# A nanobody against the flagellar protein FliS

The target is the flagellar protein FliS from Leptolinea.

Target sequence: MYNQGQVYRKQEVQTATPLHLVIMAYDLAIRSCDQKDMVTALKAVSALRDALDYNYAEIAMNLLALYNWCLDCIRKQEYKQARQTLAELREAWVTIENQMNAPKAHPASTGVSMAVRTA

Starting nanobody, numbered sequentially along the chain: QVQLVESGGGLVQAGGSLRLSCAASRRIGRPYDVAWFRQAPGKEREFVAKIVWVNGKTTYGDSVKGRFTISRDNAEYLVYLQMDSLKPEDTAVYYCAAQSFLYSSTDPEYYQYWGQGTQVTVSS

Folding the sequences together gives this model.
């Protein structure tokens, strides 16, 4: 998750999906915003930005723009705006994770999950 | 909760113009795409236009390219559909819809929030 090198390549993960690791990073960022912990919030959002997989350019560029905006908000101590935006995206990631984990799930969001590197 | 409210529909002569507006009751922000769909009687919902809020990127359905323009107003959290050179075949109920940009889709099945629709009628 935090650029752990090649440990979590984009493959099937037996105990935690790459998407679940992303959701955990969102939770850290949101909690840090709630606590007004600027250092941790910046690190968490920067880690999300650094994990983007630009082979999926359209989604990655949208996320890049959003993460840069969140970083700017956090640097200005506008935690509520960054927090709300991250929470909305977290909810969407959870919905996608549930769709991927459901038996015979409809795989309509495969391109979304591929925008996140596991490394 | 997000609610979407369309306005600006009505009756117009062929060749005329209309501008539709979409407002969120709870402001739709940067993590969403906002799209217009339309449905004529007896037909499936058709994708019209989409804007990605965070960067303003637009996508248009083939039948409306060059005639319709989607835009946004960041200050008021509004999305507009400017419809020019209207034809009778543009007659439909127009719906505003929103999805997380993570789906990046023009398929109505991926849109989570929908307005009630506004009627556009283009007379000969």
């Amino acid at each position: 998750m935090y650029n752990q090198g090649q440990v979590y390549r984009k493959q099937e993960v037996q105990t935690a999906t790459p998407l679940h690791l992303v959701i955990m990073a969102y939770d850290l960022a949101i909690r840090s915003c709630d606590q007004k912990d600027m250092v941790t919030a910046l690190k968490a959002v920067s880690a999300l930005r650094d994990a983007l997989d630009y082979n999926y350019a359209e989604i990655a560029m949208n996320l890049l723009a959003l993460y840069n905006w969140c970083l700017d908000c956090i640097r200005k101590q506008e935690y509520k705006q960054a927090r709300q935006t991250l929470a909305e995206l977290r909810e969407a990631w959870v919905t996608i994770e549930n769709q991927m984990n459901a038996p015979k799930a409809h795989p309509a969001s495969t391109g979304v999950s591929m925008a996140v590197r596991t490394a | 909760q997000v609610q979407l409210v369309e306005s600006g529909g009505g009756l117009v002569q062929a060749g005329g113009s209309l501008r539709l507006s979409c407002a969120a009751s709870r402001r739709i922000g940067r993590p969403y795409d906002v799209a217009w769909f339309r449905q004529a009687p007896g037909k499936e919902r058709e994708f019209v236009a989409k804007i990605v809020w965070v960067n303003g990127k637009t996508t248009y359905g083939d039948s409306v390219k060059g005639r319709f323009t989607i835009s946004r107003d960041n200050a008021e959290y509004l999305v507009y559909l400017q419809m020019d050179s209207l034809k009778p075949e543009d007659t439909a109920v127009y719906y505003c819809a929103a999805q997380s940009f993570l789906y990046s889709s023009t398929d109505p099945e991926y849109y989570q929030y929908w307005g009630q629709g506004t009627q556009v009628t283009v007379s000969s």

Every structure and binding outcome here is a computed prediction, and nothing has been measured.

## CDR1 and CDR2 against the target helices

The first variant makes the replacements Y32W and V54A in the nanobody. Y32, in CDR1, packs against and hydrogen-bonds to target E88, while V54, in CDR2, rests on target N62, A65 and L66. The pair is expected to hurt binding badly. No reliable complex emerges. Tryptophan is bulkier than tyrosine and lacks its hydroxyl, which may matter beside E88, but the two effects cannot be separated.

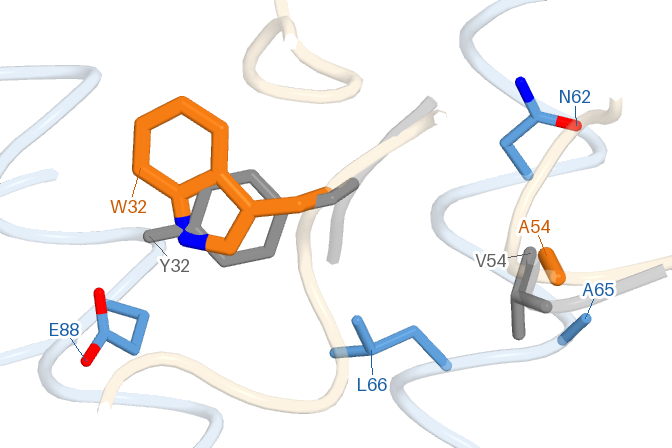
Y32W and V54A laid onto the earlier pose near target N62, A65, L66 and E88, with old side chains gray, new ones orange and target residues blue. Here and below, any dashes link polar atoms that lie close in one sampled model; the description keeps to bonds found in a majority of the models.

Returning to the start, the next variant combines G29N, V54A and K57R. G29 has no steady contact, V54 sits on the target's N62 patch, and K57 forms a salt bridge with target E58. These replacements are expected to hurt. N29 only grazes target E88, A54 target N62 and A65, and R57 target E58 and M61, so the CDR2 grip may have loosened.

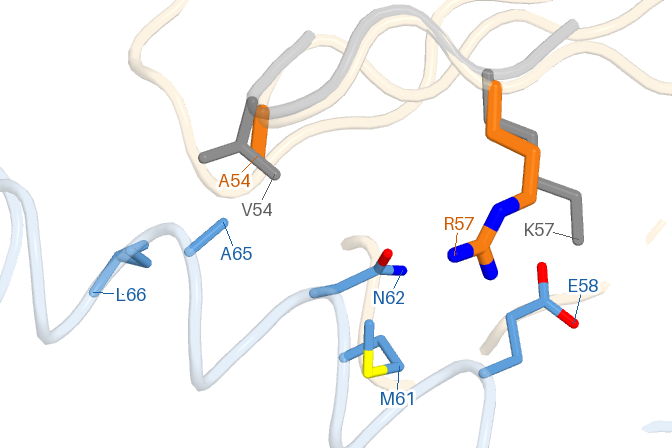
V54A and K57R with target E58, M61, N62, A65 and L66.

## CDR1 and the tip of CDR3

P31Y and Y103H change a proline lying on target L66, T85 and L89 and a CDR3 tyrosine lying on target I96. Compared with the start, they are expected to hurt severely, and no dependable pose is found. A large ring may not fit at position 31, and histidine may cover I96 less well.

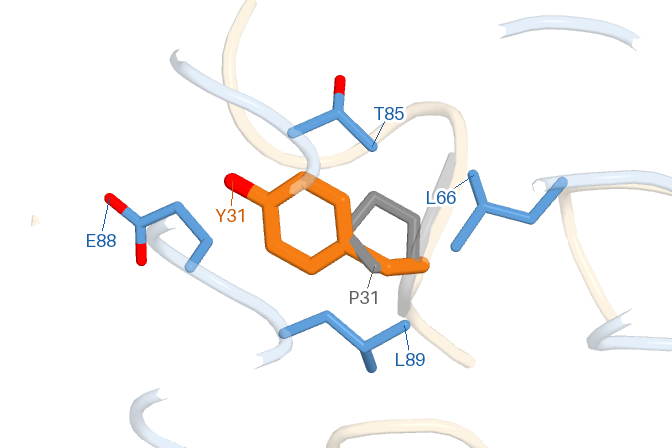
P31Y with target L66, T85, E88 and L89.

L102Y comes with Y103S. L102 nestles among target L63, L89, A92, W93, I96 and V112, next to where Y103 meets I96. This variant is also expected to hurt greatly. The nanobody cannot be placed with confidence, perhaps because a bulky, hydroxyl-bearing ring enters a hydrophobic pocket while its neighbor loses a ring.

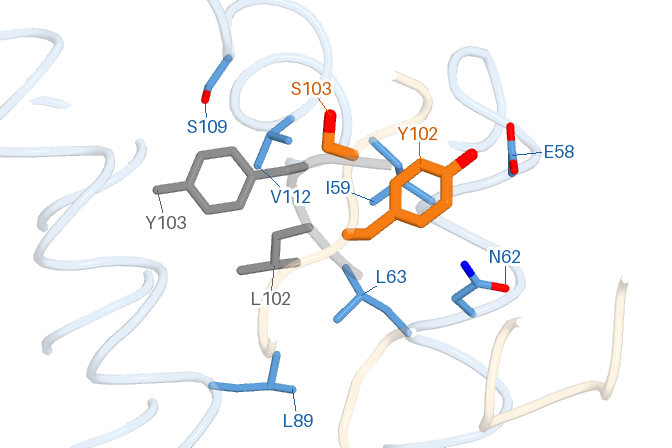
L102Y and Y103S laid onto the earlier pose, with target E58, I59, N62, L63, L89, S109 and V112.

Another variant pairs G29N with P31S, replacing the contact-free glycine and the proline on target L66, T85 and L89. It is expected to help, and becomes the best design so far. N29 now packs against target T85, while S31 keeps L89. Removing proline's constraint may let CDR1 settle differently, since N29 only brushed the target when P31 was present.

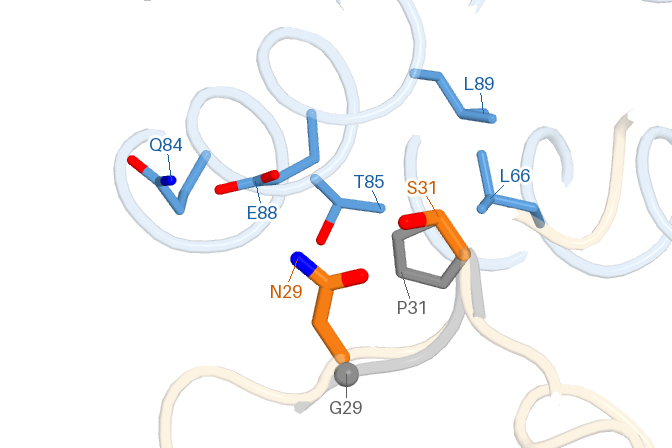
P31S and G29N with target L66, Q84, T85, E88 and L89.

## Around target N62, L66 and L89

On this new background come V54A, K57R and F101M. V54 covers target N62, A65 and L66, K57 now only skims target E58, and F101 lies across target N62, L63, L66 and L89. Together they are expected to help, and all are carried forward. M101 keeps the ring's partners, A54 holds L66, and R57 lightly touches E58, M61 and N62. Nanobody Y32 and V52 gain packing on E88 and N62 respectively, though S104 loses its hydrogen bond to E58. Flexible methionine may fit this surface better. V54A and K57R also appeared in an unfavorable variant, so their value may depend on their neighbors.

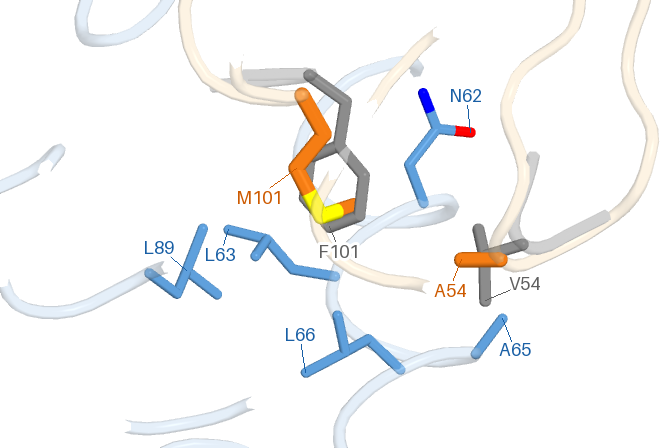
F101M and V54A with target N62, L63, A65, L66 and L89.

The following variant carries S31T, W53I and M101F. S31 touches target L89, W53 has no steady partner, and M101 spans target N62, L63, L66 and L89. Against the best design so far, the set is expected to hurt considerably. T31 adds L66, F101 keeps methionine's partners and I53 stays out of contact. Nanobody S104 regains its bond to E58, but Y32 loses its packing on E88 and A54 on L66. Extra bulk near L66 may displace these neighboring side chains.

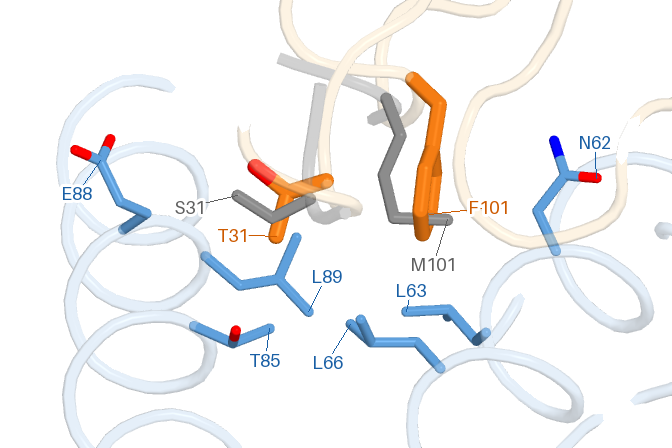
M101F and S31T with target N62, L63, L66, T85, E88 and L89.

A54L and L102W enlarge the alanine on target L66 and the leucine in the pocket of target L63, L89, A92, W93 and I96. They are expected to hurt a great deal, leaving no trustworthy pose. Overfilling is a plausible cause, as with tyrosine at 102, although L54 could contribute.

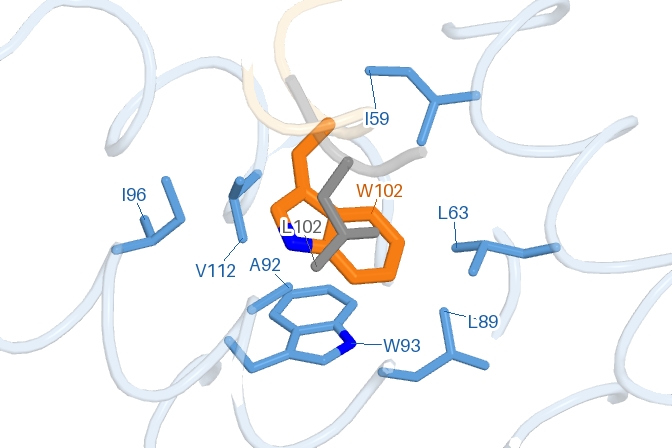
L102W with target I59, L63, L89, A92, W93, I96 and V112.

## The flanks of CDR3 and the periphery

S100Y and Y103F alter a serine that just reaches target L89 and A92 and the tyrosine on target I96. The variant is expected to hurt sharply. Its placement is uncertain, so it is unclear whether the added ring or the missing hydroxyl matters more.

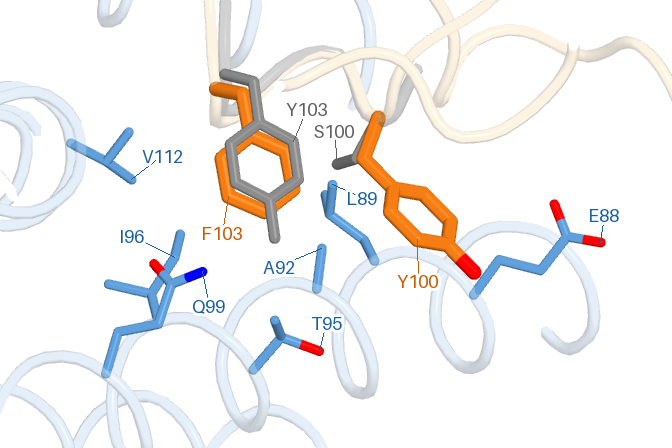
Y103F and S100Y with target E88, L89, A92, T95, I96, Q99 and V112.

W53L and Y111F replace CDR2 and CDR3 residues that have no steady contact with the target. The pair is expected to help, and joins the best design so far. Neither new side chain engages the target, yet nanobody L102 gains target V112, Y103 gains target A108, and Y110 gains target H106. The effect is presumably indirect, perhaps through the way the loops are supported.

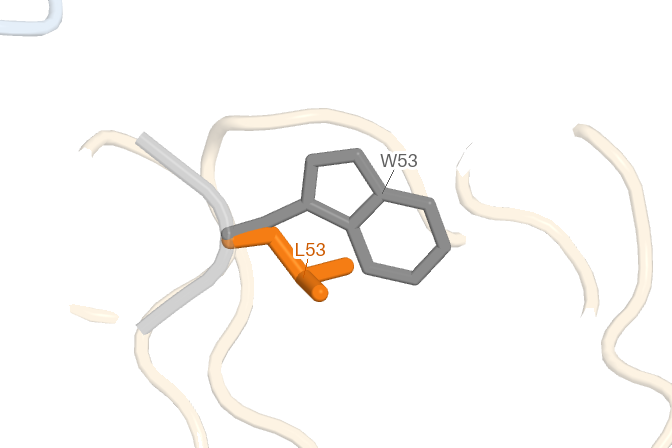
W53L, with no target residue close enough to be drawn.

## Around target E88 and the adjoining pocket

Next are Y32D and V52A. Y32 packs and hydrogen-bonds at target E88, and V52 leans on target N62. These replacements are expected to hurt substantially. D32 makes no steady contact, and A52 scarcely reaches N62. Aspartate is short and shares the charge of E88, making it a likely mismatch.

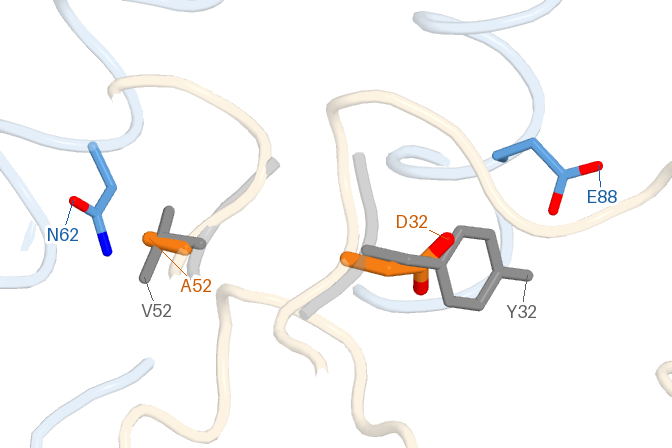
Y32D and V52A with target N62 and E88.

R27K, R30F and L102P change an arginine salt-bridged to target E88 and E91, another lying on target W69, and the pocket leucine. The combination is expected to hurt heavily. K27 loses both bridges despite its positive charge, while F30 stays on W69. P102 retains only target L89, A92 and W93. Nanobody M101, Y103 and Y110 also lose target L89, A108 and H106 respectively, suggesting that proline disturbs CDR3.

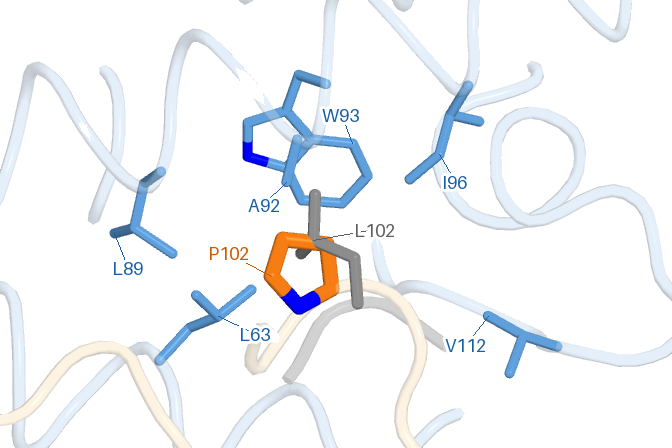
L102P with target L63, L89, A92, W93, I96 and V112.

A further variant makes Y32H, S100Y and S104N, where the old residues bond to target E88, graze target L89 and A92, and pack on target I59, respectively. It is expected to hurt. Y100 packs on A92, and N104 keeps I59 while adding a hydrogen bond to target E58. However, H32 touches E88 without a hydrogen bond, and nanobody Y110 leaves target H106. These losses may outweigh the gains.

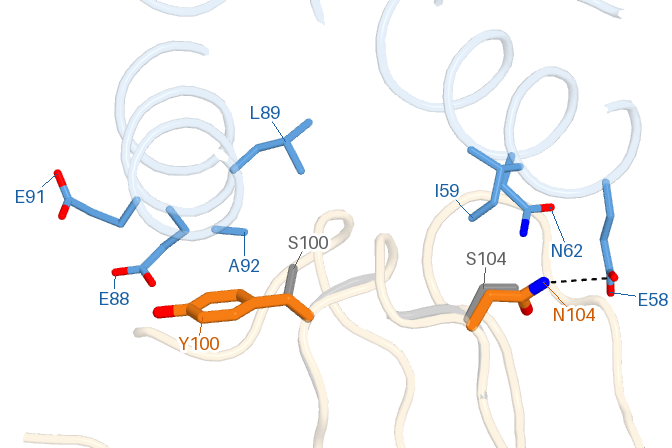
S104N and S100Y with target E58, I59, N62, E88, L89, E91 and A92.

## Target W69 and the CDR3 contacts

R30P and L53I replace the arginine on target W69 and a leucine with no steady contact. They are expected to hurt binding. P30 still meets W69 and I53 still has no partner, while nanobody Y103 loses target A108. The contacts do little to explain this result.

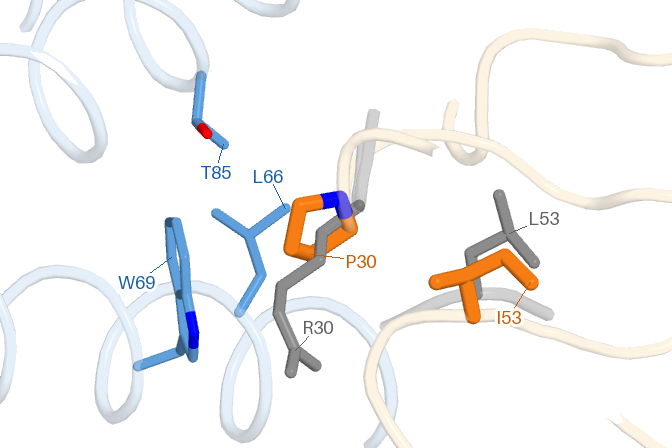
R30P and L53I with target L66, W69 and T85.

R30S, L102I and Y110V change the residues on target W69, in the hydrophobic pocket, and against target H106 and A108. This variant is expected to hurt markedly. S30 leaves W69 and only brushes target L66, and V110 hardly reaches A108. I102 keeps target A92, W93 and I96 but misses L63, L89 and V112. Isoleucine branches closer to the backbone than leucine, so shape probably matters as well as size.

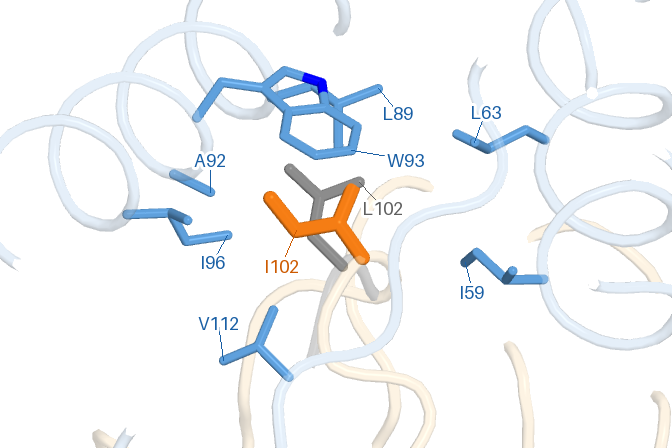
L102I with target I59, L63, L89, A92, W93, I96 and V112.

## The interface as a whole

The best design overall carries G29N, P31S, W53L, V54A, K57R, F101M and Y111F. It is predicted to bind far better than the start, with a confidently modelled interface.

Final sequence: QVQLVESGGGLVQAGGSLRLSCAASRRINRSYDVAWFRQAPGKEREFVAKIVLANGRTTYGDSVKGRFTISRDNAEYLVYLQMDSLKPEDTAVYYCAAQSMLYSSTDPEYFQYWGQGTQVTVSS

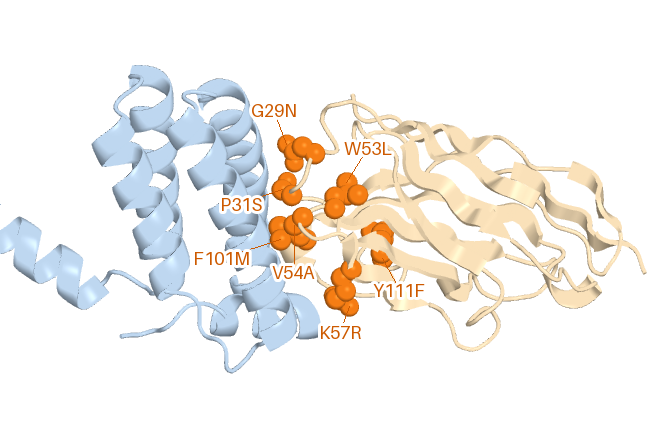
The final complex, with the target pale blue, the nanobody pale orange and side chains that differ from the start as orange spheres.

Because replacements were always combined, individual preferences remain inferences. The predictions favor leucine at nanobody position 102, filling the pocket of target L63, L89, A92, W93, I96 and V112. Beside it, they favor flexible M101 across target L63, L66 and L89, and Y103, which packs on target I96 and A108 and hydrogen-bonds to Q99. Nanobody Y110 extends this surface to target H106.

The target's acidic residues appear to suit long, positively charged side chains and hydrogen-bond donors: nanobody R27 at E88 and E91, Y32 at E88, and R57 at E58. The favored design also keeps R30 on target W69, with modest side chains nearby, N29 on target T85 and S31 and A54 on target L89 and L66. Nanobody V52 and N55 hold target N62.

The predictions argue against resizing or reshaping L102, replacing the tyrosines at 32 and 103, placing a negative charge beside target E88, or adding bulk at nanobody positions 31 and 100. They also suggest that residues outside the contact surface, such as nanobody L53 and F111, can influence how well the loops fit.